# Antibody Fv mutants against an HTH hxlR-type domain-containing protein

The target is an HTH hxlR-type domain-containing protein from Lactobacillales.

Target sequence: MEKERCLRELALPLLGKWSIFIVLTLSEEEMYFAQLEREIGMISRKMLSQTLNDLIEIHIVYKKGESSTGQKTYYGLTPLGKSLLPHVYGLKNWMIANEEFLRKK

Starting Fv, numbered sequentially along each chain: VH: EVQLVQSGAEVKKPGESLKISCKGSGYDFTYFDLGWVRQMPGKGLEWMGIIYIFGSITRYSPSFQGQVTISADKSITTAYLQWSSLKASDTAMYYCAREGYGFPWYFKYWGQGTLVTVSS VL: DIVMTQTPLSSPVTLGQPASISCRSSQSLLSLDGHNYLSWLQQRPGQPPRLLIYKGSLLKSGVPDRFSGSGAGTDFTLKISRVEAEDVGVYYCMQSLQLPLTFGGGTKVEIK

The two are predicted to dock like this:
Amino acid sequence: MEKERCLRELALPLLGKWSIFIVLTLSEEEMYFAQLEREIGMISRKMLSQTLNDLIEIHIVYKKGESSTGQKTYYGLTPLGKSLLPHVYGLKNWMIANEEFLRKK
Amino acid sequence: EVQLVQSGAEVKKPGESLKISCKGSGYDFTYFDLGWVRQMPGKGLEWMGIIYIFGSITRYSPSFQGQVTISADKSITTAYLQWSSLKASDTAMYYCAREGYGFPWYFKYWGQGTLVTVSS
Amino acid sequence: DIVMTQTPLSSPVTLGQPASISCRSSQSLLSLDGHNYLSWLQQRPGQPPRLLIYKGSLLKSGVPDRFSGSGAGTDFTLKISRVEAEDVGVYYCMQSLQLPLTFGGGTKVEIK
């Protein structure tokens, strides 16, 4: 059976230009699509949609909405997505600790 | 709901030590950084420094480096601002403020303030 | 350090009329992500500061939409479309592009 994805294919959604910023932006609260677009900044709607769908496919992000009332659809971090946050903050902290060297010309 | 609750007002004499606190609740304390801001009587706002809670790393404004110590205790979700020897010029209102998320820094939530009065 | 300069120092305004506050930075606040790292804070009499606007123009949830932020680079403006009695207080801009974080000197808005 050729259905199992290799680890590299599972990692690709996390290695996109905007992937970690989307995860960070969703870290505190659920957001609808337009909120995410504004919070991230220079991301196209096409790229935001594609990145969100990729993150949903690997169970990092969930999509939530009330179909019965036409309520806005929200995106948030799954429990698996939240478990990624310590690693993201580890990278942030490493950058802070090494800021002097990262800024060298 | 996110809350930052600061310790009560302090009246001190020059030369005394002081540690004031800021307790965070309603969020995961370790994932959001805290800043301290001074407001001298009748004056504007001054950034004193920030603590990156997750890694326990502090950065100070040059004006406050060596003048105060910023720290946190993750187990009780509390940040601290501390003086080893107060001066009359330390008389001010002190605020803690929480950033919105890891990047960028903007102070989304503020504590109620702690008035520190230092007089002979 | 990035110096933040606010004008005017005081803005007496007739109730229901617009107010406009200027903030100028000594360096561009534009980041590689396309945002300007400029915030606007309001401090009502006897209260702590509160966030109104972040990233130059984004309104914090729960803040009335009569508040708006505009500008880019080094020049920024906070506008109140129709001043209400509750808008009395001191307004500060703040840059968060780099440490140390720095504030403008404040603009007092008061009802004439």
């Amino acid at each position: 059976m050729e259905k199992e994805r290799c680890l590299r294919e599972l990692a690709l959604p996390l290695l996109g230009k905007w992937s970690i910023f989307i995860v960070l932006t969703l870290s505190e609260e659920e957001m609808y699509f337009a909120q995410l677009e504004r919070e991230i900044g220079m991301i196209s709607r096409k790229m935001l949609s594609q990145t969100l769908n990729d993150l949903i496919e690997i169970h990092i992000v969930y999509k939530k909405g009330e179909s019965s009332t036409g309520q806005k659809t929200y995106y948030g971090l799954t429990p698996l997505g939240k478990s990624l946050l310590p690693h993201v903050y580890g990278l942030k902290n490493w950058m802070i600790a090494n800021e002097e060297f990262l800024r060298k010309k | 709901e996110v809350q930052l609750v600061q310790s009560g007002a302090e009246v001190k004499k020059p030369g005394e030590s002081l540690k004031i606190s800021c307790k965070g609740s309603g969020y995961d304390f370790t994932y959001f950084d805290l800043g301290w801001v001074r407001q001298m009587p009748g004056k504007g706002l001054e950034w004193m420094g920030i603590i990156y809670i997750f890694g326990s790393i502090t950065r100070y404004s040059p004006s406050f480096q060596g003048q105060v110590t910023i720290s946190a205790d993750k187990s009780i979700t509390t940040a601290y601002l501390q003086w080893s020897s107060l001066k009359a010029s330390d008389t001010a209102m002190y605020y803690c403020a929480r950033e919105g998320y890891g990047f960028p820094w903007y102070f989304k939530y503020w504590g109620q303030g702690t008035l520190v009065t230092v007089s002979s | 350090d990035i110096v933040m300069t606010q004008t005017p120092l005081s803005s007496p305004v007739t109730l229901g009329q617009p107010a406009s506050i200027s903030c100028r930075s000594s360096q561009s606040l534009l980041s590689l992500d396309g945002h300007n790292y400029l915030s606007w804070l309001q401090q009502r009499p006897g209260q702590p500061p509160r966030l109104l606007i972040y990233k130059g123009s984004l309104l914090k949830s729960g803040v009335p939409d009569r508040f708006s932020g505009s500008g880019a680079g080094t020049d920024f403006t906070l506008k109140i479309s129709r001043v209400e009695a509750e808008d009395v207080g001191v307004y500060y801009c703040m840059q968060s592009l780099q440490l140390p974080l720095t504030f403008g000197g404040g603009t007092k808005v008061e009802i004439k």

All structures and effects on binding described here are computed, and none has been tested by experiment.

## The light-chain loops and the heavy-chain aromatics

Light G34A + Y54S is predicted to be harmful, so the starting Fv remains the template. Light Tyr54, a framework residue, lies against target Glu39 and hydrogen-bonds to it, while light Gly34 only grazes target Met42. The mutant cannot be placed reliably on the target. Serine is probably too short to replace the tyrosine, although the alanine may also contribute.

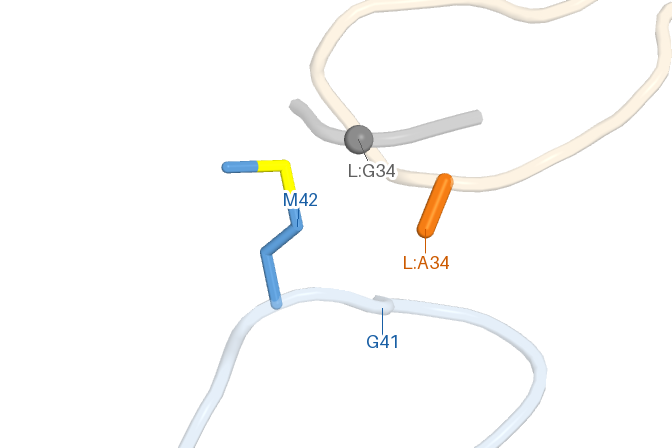
Light G34A beside target Gly41 and Met42, with the old side chain in gray, the new one in orange and target residues in blue. Each close-up shows one of several predicted models, with close polar atoms joined by dashes; a bond that most other predictions lack is treated as absent in the text.

With heavy F54L + Y101P, the modelled interaction gets stronger, and this mutant becomes the template. In CDR-H2, Phe54 rests on target Pro86, Tyr89 and Gly90, whereas leucine meets Tyr89 and Asn93. In CDR-H3, Tyr101 contacts target Thr25, whereas proline brushes Leu24, Ser27 and Glu28. Leucine may fit the helix surface better, or proline may stiffen the loop; their contributions cannot be separated.

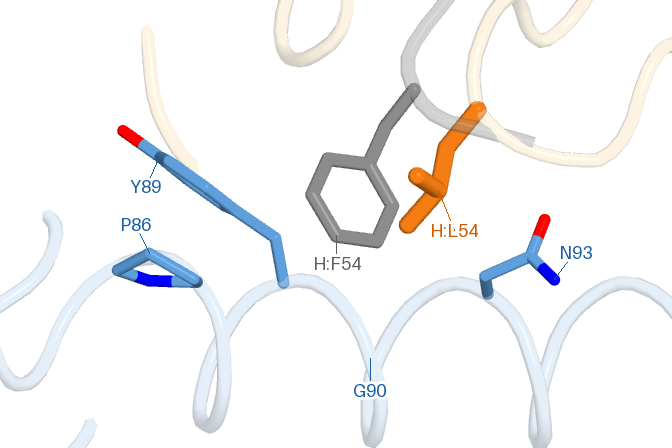
Heavy F54L with target Pro86, Tyr89, Gly90 and Asn93.

Light L101F is predicted to be neutral and is not retained. Neither side chain at this CDR-L3 position makes a lasting target contact, so the ring apparently adds nothing to the interface.

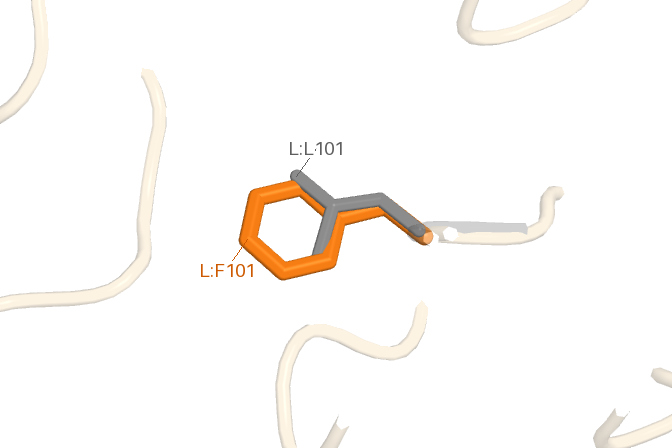
Light L101F, with no target residue near enough to be drawn.

Heavy T58I + light L32S + light L59R leaves the modelled interaction about the same, and the template stands. Heavy position 58 and light position 59 have no steady contact before or after. Light residue 32 skims target Met42 as either leucine or serine, suggesting that its hydrophobic bulk matters little.

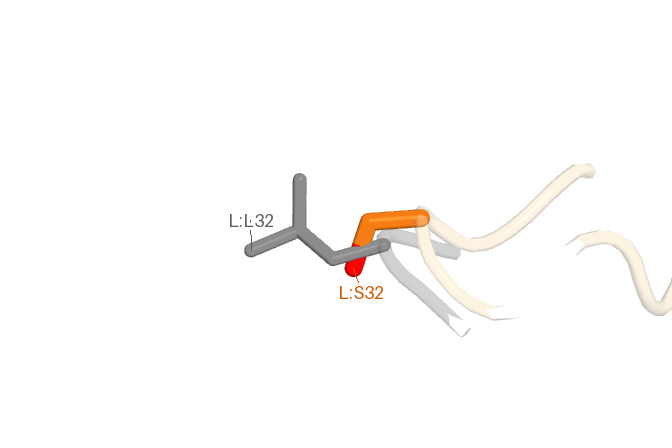
Light L32S, with no target residue within drawing range.

## CDR-H2 and the charged positions

Heavy I57T + heavy R98E + light K55D is predicted to be strongly deleterious and is discarded. In the template, heavy Ile57 covers target Ile96 and Ala97, and heavy Arg98 forms a salt bridge with target Glu28. Light Lys55 engages target Glu39 through both a salt bridge and a hydrogen bond to its backbone. No dependable model of the mutant complex emerges. Placing acids opposite both glutamates is a likely cause, though threonine also offers less nonpolar surface than isoleucine.

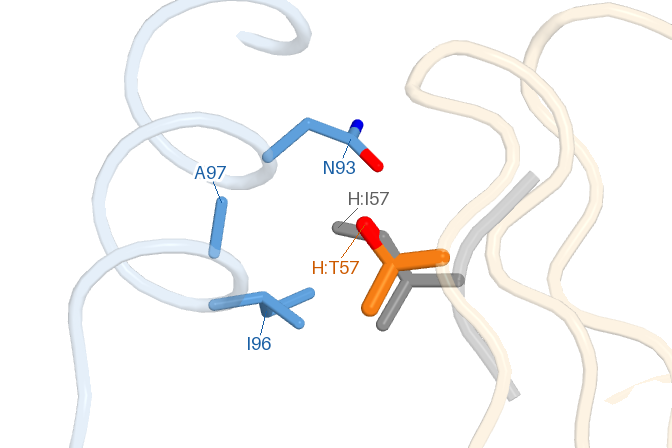
Heavy I57T with target Asn93, Ile96 and Ala97.

Light S96D is predicted to be harmless but brings no gain, so the template keeps serine. This CDR-L3 position has no persistent target contact with either residue, which may be why it tolerates a negative charge.

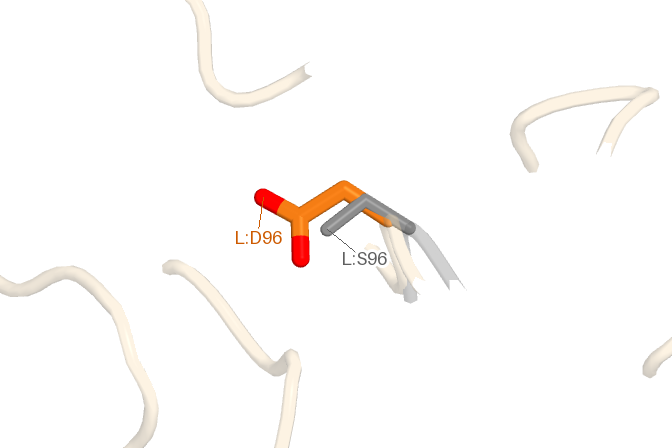
Light S96D, with no target residue close enough to appear.

Heavy R59N is inferior by the score and is dropped. Arg59 in CDR-H2 donates a hydrogen bond to the backbone of target Ile96, whereas asparagine makes no steady contact, presumably because it lacks the reach. Heavy Pro101 settles against target Glu28 in the mutant, but this does not make up the difference.

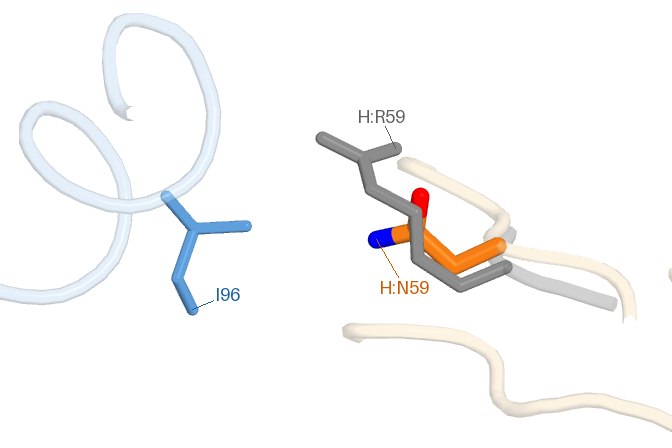
Heavy R59N with target Ile96.

Heavy W105R + light S31G + light S96D is predicted to be beneficial, and all three mutations enter the template. Heavy Trp105 in CDR-H3 has no stable target contact, while arginine forms a salt bridge with target Glu99, though it also approaches the like charge of target Arg103. Neither light position engages the target before or after, and S96D alone is predicted to be neutral. The salt bridge is a plausible contributor, but an effect of glycine on the shape of CDR-L1 cannot be excluded.

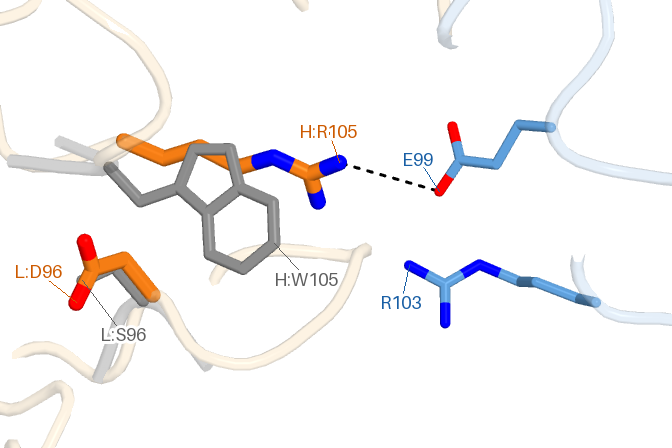
Heavy W105R and light S96D with target Glu99 and Arg103.

## CDR-H1, CDR-H3 and the light-chain contacts

For heavy F32N + G102L + F103G, the modelled interaction gets much weaker, and the template is kept. Heavy Phe103 normally nestles among target Phe21, Leu24, Lys92 and Met95, and glycine gives up this largely hydrophobic patch. Heavy Leu102 touches target Leu24 and Thr25 but lacks the hydrogen bond that the Gly102 backbone makes to target Lys92. Heavy Asn32 loses the contact of Phe32 with target Glu28, and heavy Arg105 parts from target Glu99 and Arg103. Removal of the ring at heavy 103 probably matters, but it is one of several simultaneous losses.

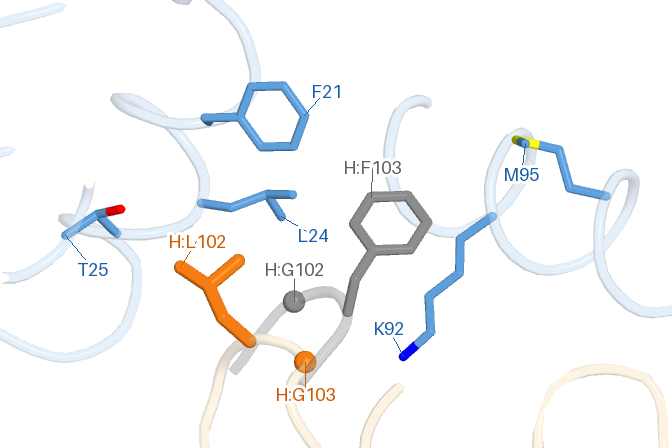
Heavy G102L + F103G with target Phe21, Leu24, Thr25, Lys92 and Met95.

Heavy F32Q + light L32A + light H35A is predicted to be deleterious and is not adopted. Light His35 in CDR-L1 hydrogen-bonds to the target backbone from Arg38 through Gly41, where a helix runs into a loop, and leans on Ile40 and Gly41. Alanine keeps none of this, and light Ala32 loses a faint contact with target Met42. Heavy Gln32 trades packing against target Glu28 for a hydrogen bond to target Tyr89. Loss of the histidine seems the likeliest cause, although it is not tested alone.

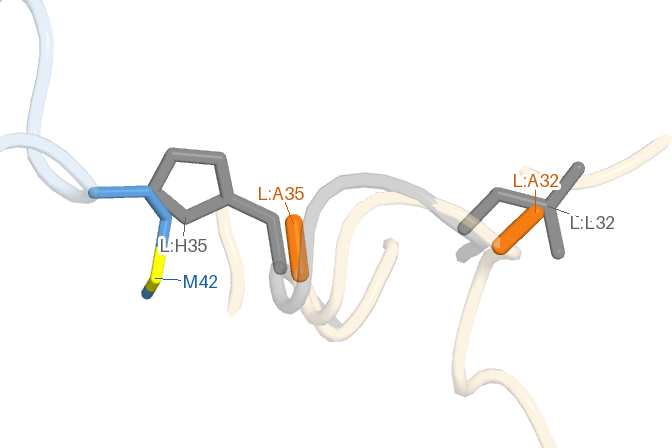
Light H35A + L32A with target Met42, the old binder superimposed on the new pose.

Heavy L34I is about level with the template by the score and is not carried forward. Although it belongs to CDR-H1, this position makes no sustained target contact as either isomer.

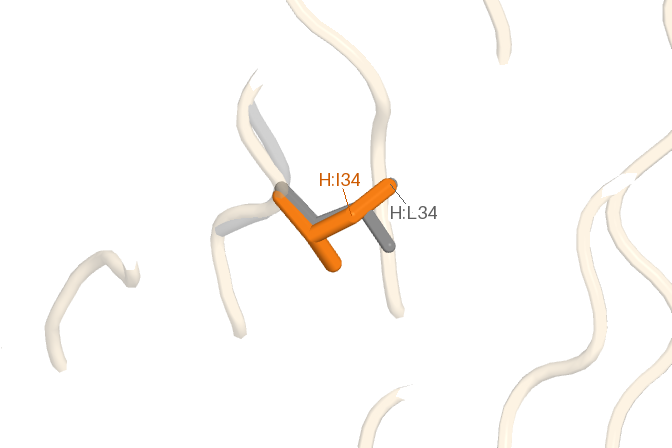
Heavy L34I, with no target residue near enough to be shown.

Heavy R98L + heavy R105I + light L58I is predicted to be very harmful and is set aside. The heavy-chain mutations remove the salt bridges to target Glu28 and Glu99, respectively, and neither aliphatic replacement finds a steady contact. Heavy Phe103 also loses target Phe21, while heavy Pro101 gains target Tyr89. Light residue 58 stays against target Arg38 and Glu39, so the lost charge pairs offer the more likely explanation, despite the relief of possible repulsion from target Arg103.

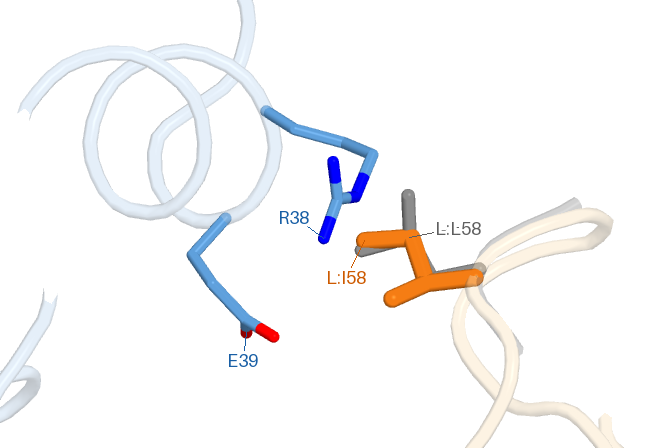
Light L58I with target Arg38 and Glu39.

Heavy F32Y is predicted to be neutral, and phenylalanine stays. Either ring lies against target Glu28, and the added hydroxyl picks up no hydrogen bond to the target, consistent with the ring supplying the contact.

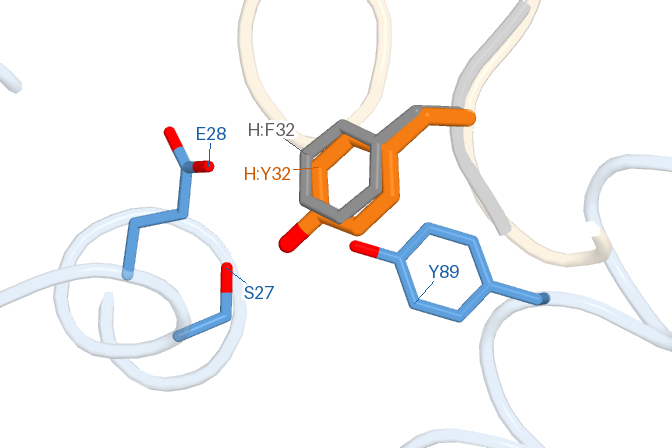
Heavy F32Y with target Ser27, Glu28 and Tyr89.

Heavy Y31L is superior by the score and joins the template. Tyr31 in CDR-H1 sits on target Pro86 and Tyr89; leucine keeps both and also reaches Leu85. A branched aliphatic side chain appears to suit this nonpolar stretch of helix better than a flat phenol. Elsewhere, the backbone of heavy Gly102 gains a hydrogen bond to target Tyr89, and heavy Leu54 loses target Asn93. The salt bridge from heavy Arg105 to target Glu99 also disappears, suggesting that it is dispensable here.

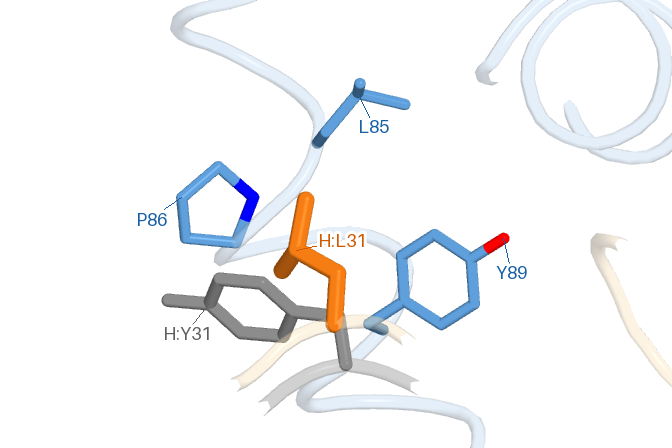
Heavy Y31L with target Leu85, Pro86 and Tyr89.

## CDR-H3 and the flanking CDR-H2 and CDR-L2 loops

Heavy G102M + heavy F103K + light K55Y is far inferior by the score, leaving the template unchanged. Heavy Met102 contacts target Leu24 and Lys92, but the hydrogen bonds from the glycine backbone to Tyr89 and Lys92 are gone. Heavy Lys103 does not occupy the phenylalanine's patch, as expected for a charged side chain facing mostly nonpolar residues. Light Tyr55 merely grazes target Glu39, without the lysine's salt bridge or hydrogen bond, and light Leu58 loses that glutamate too. New contacts of heavy Tyr52 with target Lys92 and light His35 with target Ile40 do not compensate.

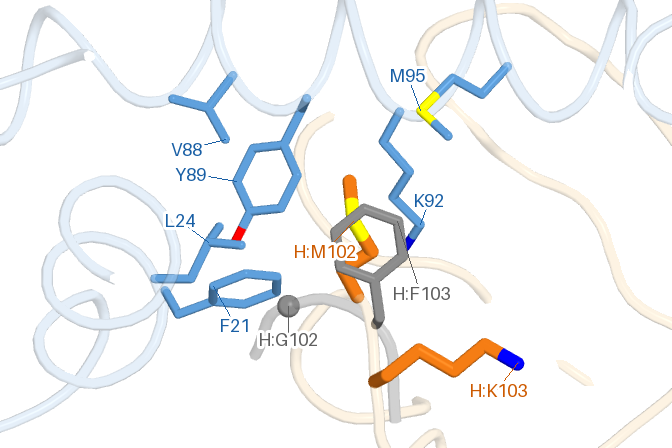
Heavy G102M + F103K with target Phe21, Leu24, Val88, Tyr89, Lys92 and Met95.

With heavy R59F, the modelled interaction gets much weaker, so arginine is retained. The ring rests against target Ile96 but cannot donate arginine's hydrogen bond to that residue's backbone. Together with R59N, this suggests a need for both length and a donor group, which neither a short amide nor a hydrophobic ring satisfies.

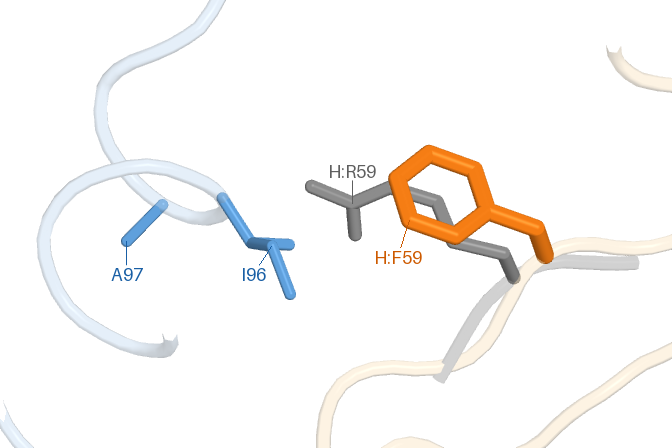
Heavy R59F with target Ile96 and Ala97.

Heavy R59T + P101L is predicted to be highly deleterious and is rejected. In the template, heavy Arg59 bonds to the backbone of target Ile96, and heavy Pro101 lightly contacts target Leu24, Thr25, Ser27, Glu28 and Tyr89. The mutant's placement is too uncertain to assign contacts. The result agrees with the other replacements of Arg59, although leucine may also crowd the target or loosen CDR-H3.

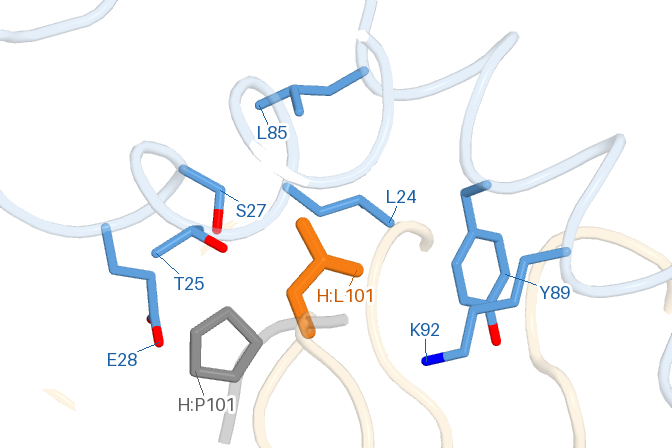
Heavy P101L with target Leu24, Thr25, Ser27, Glu28, Leu85, Tyr89 and Lys92.

Heavy K108L + light L32R + light L58V is predicted to be severely harmful and is not kept. Heavy Lys108 forms salt bridges with target Glu28 and Glu29, whereas leucine only skims Glu28. Light Leu58 lies against target Arg38 and Glu39, but the shorter valine scarcely reaches Glu39. Light residue 32 remains in marginal contact with target Met42. Lost charge pairing and reduced packing may both contribute.

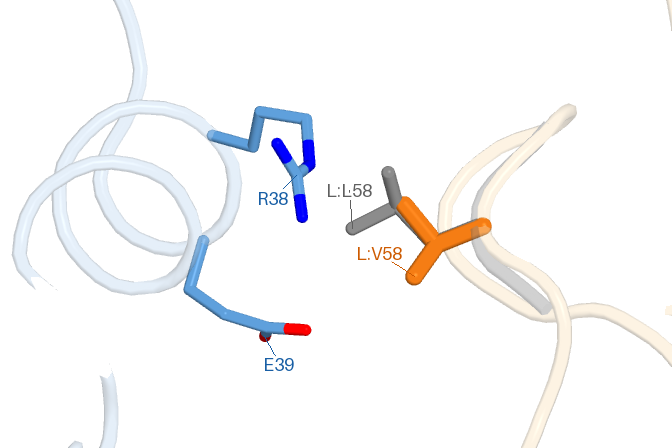
Light L58V with target Arg38 and Glu39.

## The interface as a whole

The best design carries heavy Y31L + F54L + Y101P + W105R and light S31G + S96D. It is far superior to the starting Fv by the score, and its interface is predicted with moderate confidence.

Final Fv: VH: EVQLVQSGAEVKKPGESLKISCKGSGYDFTLFDLGWVRQMPGKGLEWMGIIYILGSITRYSPSFQGQVTISADKSITTAYLQWSSLKASDTAMYYCAREGPGFPRYFKYWGQGTLVTVSS VL: DIVMTQTPLSSPVTLGQPASISCRSSQSLLGLDGHNYLSWLQQRPGQPPRLLIYKGSLLKSGVPDRFSGSGAGTDFTLKISRVEAEDVGVYYCMQDLQLPLTFGGGTKVEIK

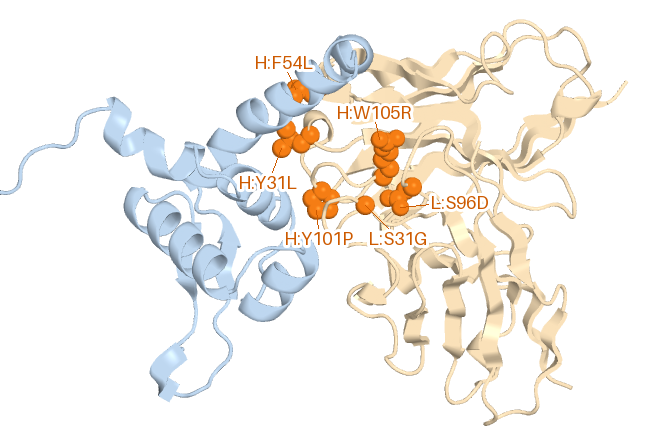
The final complex, with the target in pale blue, the binder in pale orange and side chains that differ from the start as orange spheres.

The predictions favor hydrophobic side chains against the target's helices. Leucine is preferred to tyrosine at heavy 31, facing target Leu85, Pro86 and Tyr89, and this is the only gain traced to a single mutation. Heavy Leu54 and Pro101 are favored as a pair. Heavy Phe103 covers target Phe21, Leu24 and Met95, with Gly102 providing backbone hydrogen bonds beside it, and heavy Tyr52 and Ile57 meet target Ile96. Heavy 32 accepts phenylalanine or tyrosine.

Around these contacts, the models favor positive charges opposite the target's glutamates: heavy Arg98 and Lys108 at the Glu28–Glu29 loop, and light Lys55 at Glu39, supported by light Tyr54 and Leu58. They also favor hydrogen-bond donors that reach the target backbone, namely heavy Arg59 and light His35. Heavy Asp33 pairs with target Lys92, but its importance is untested.

The clearest change to avoid is replacing heavy Arg59 with a short or nonpolar residue. Combined mutants also argue against removing or reversing the positive charges facing target Glu28, Glu29 and Glu39, enlarging heavy Gly102, and stripping the rings from heavy Phe103, light His35 or light Tyr54.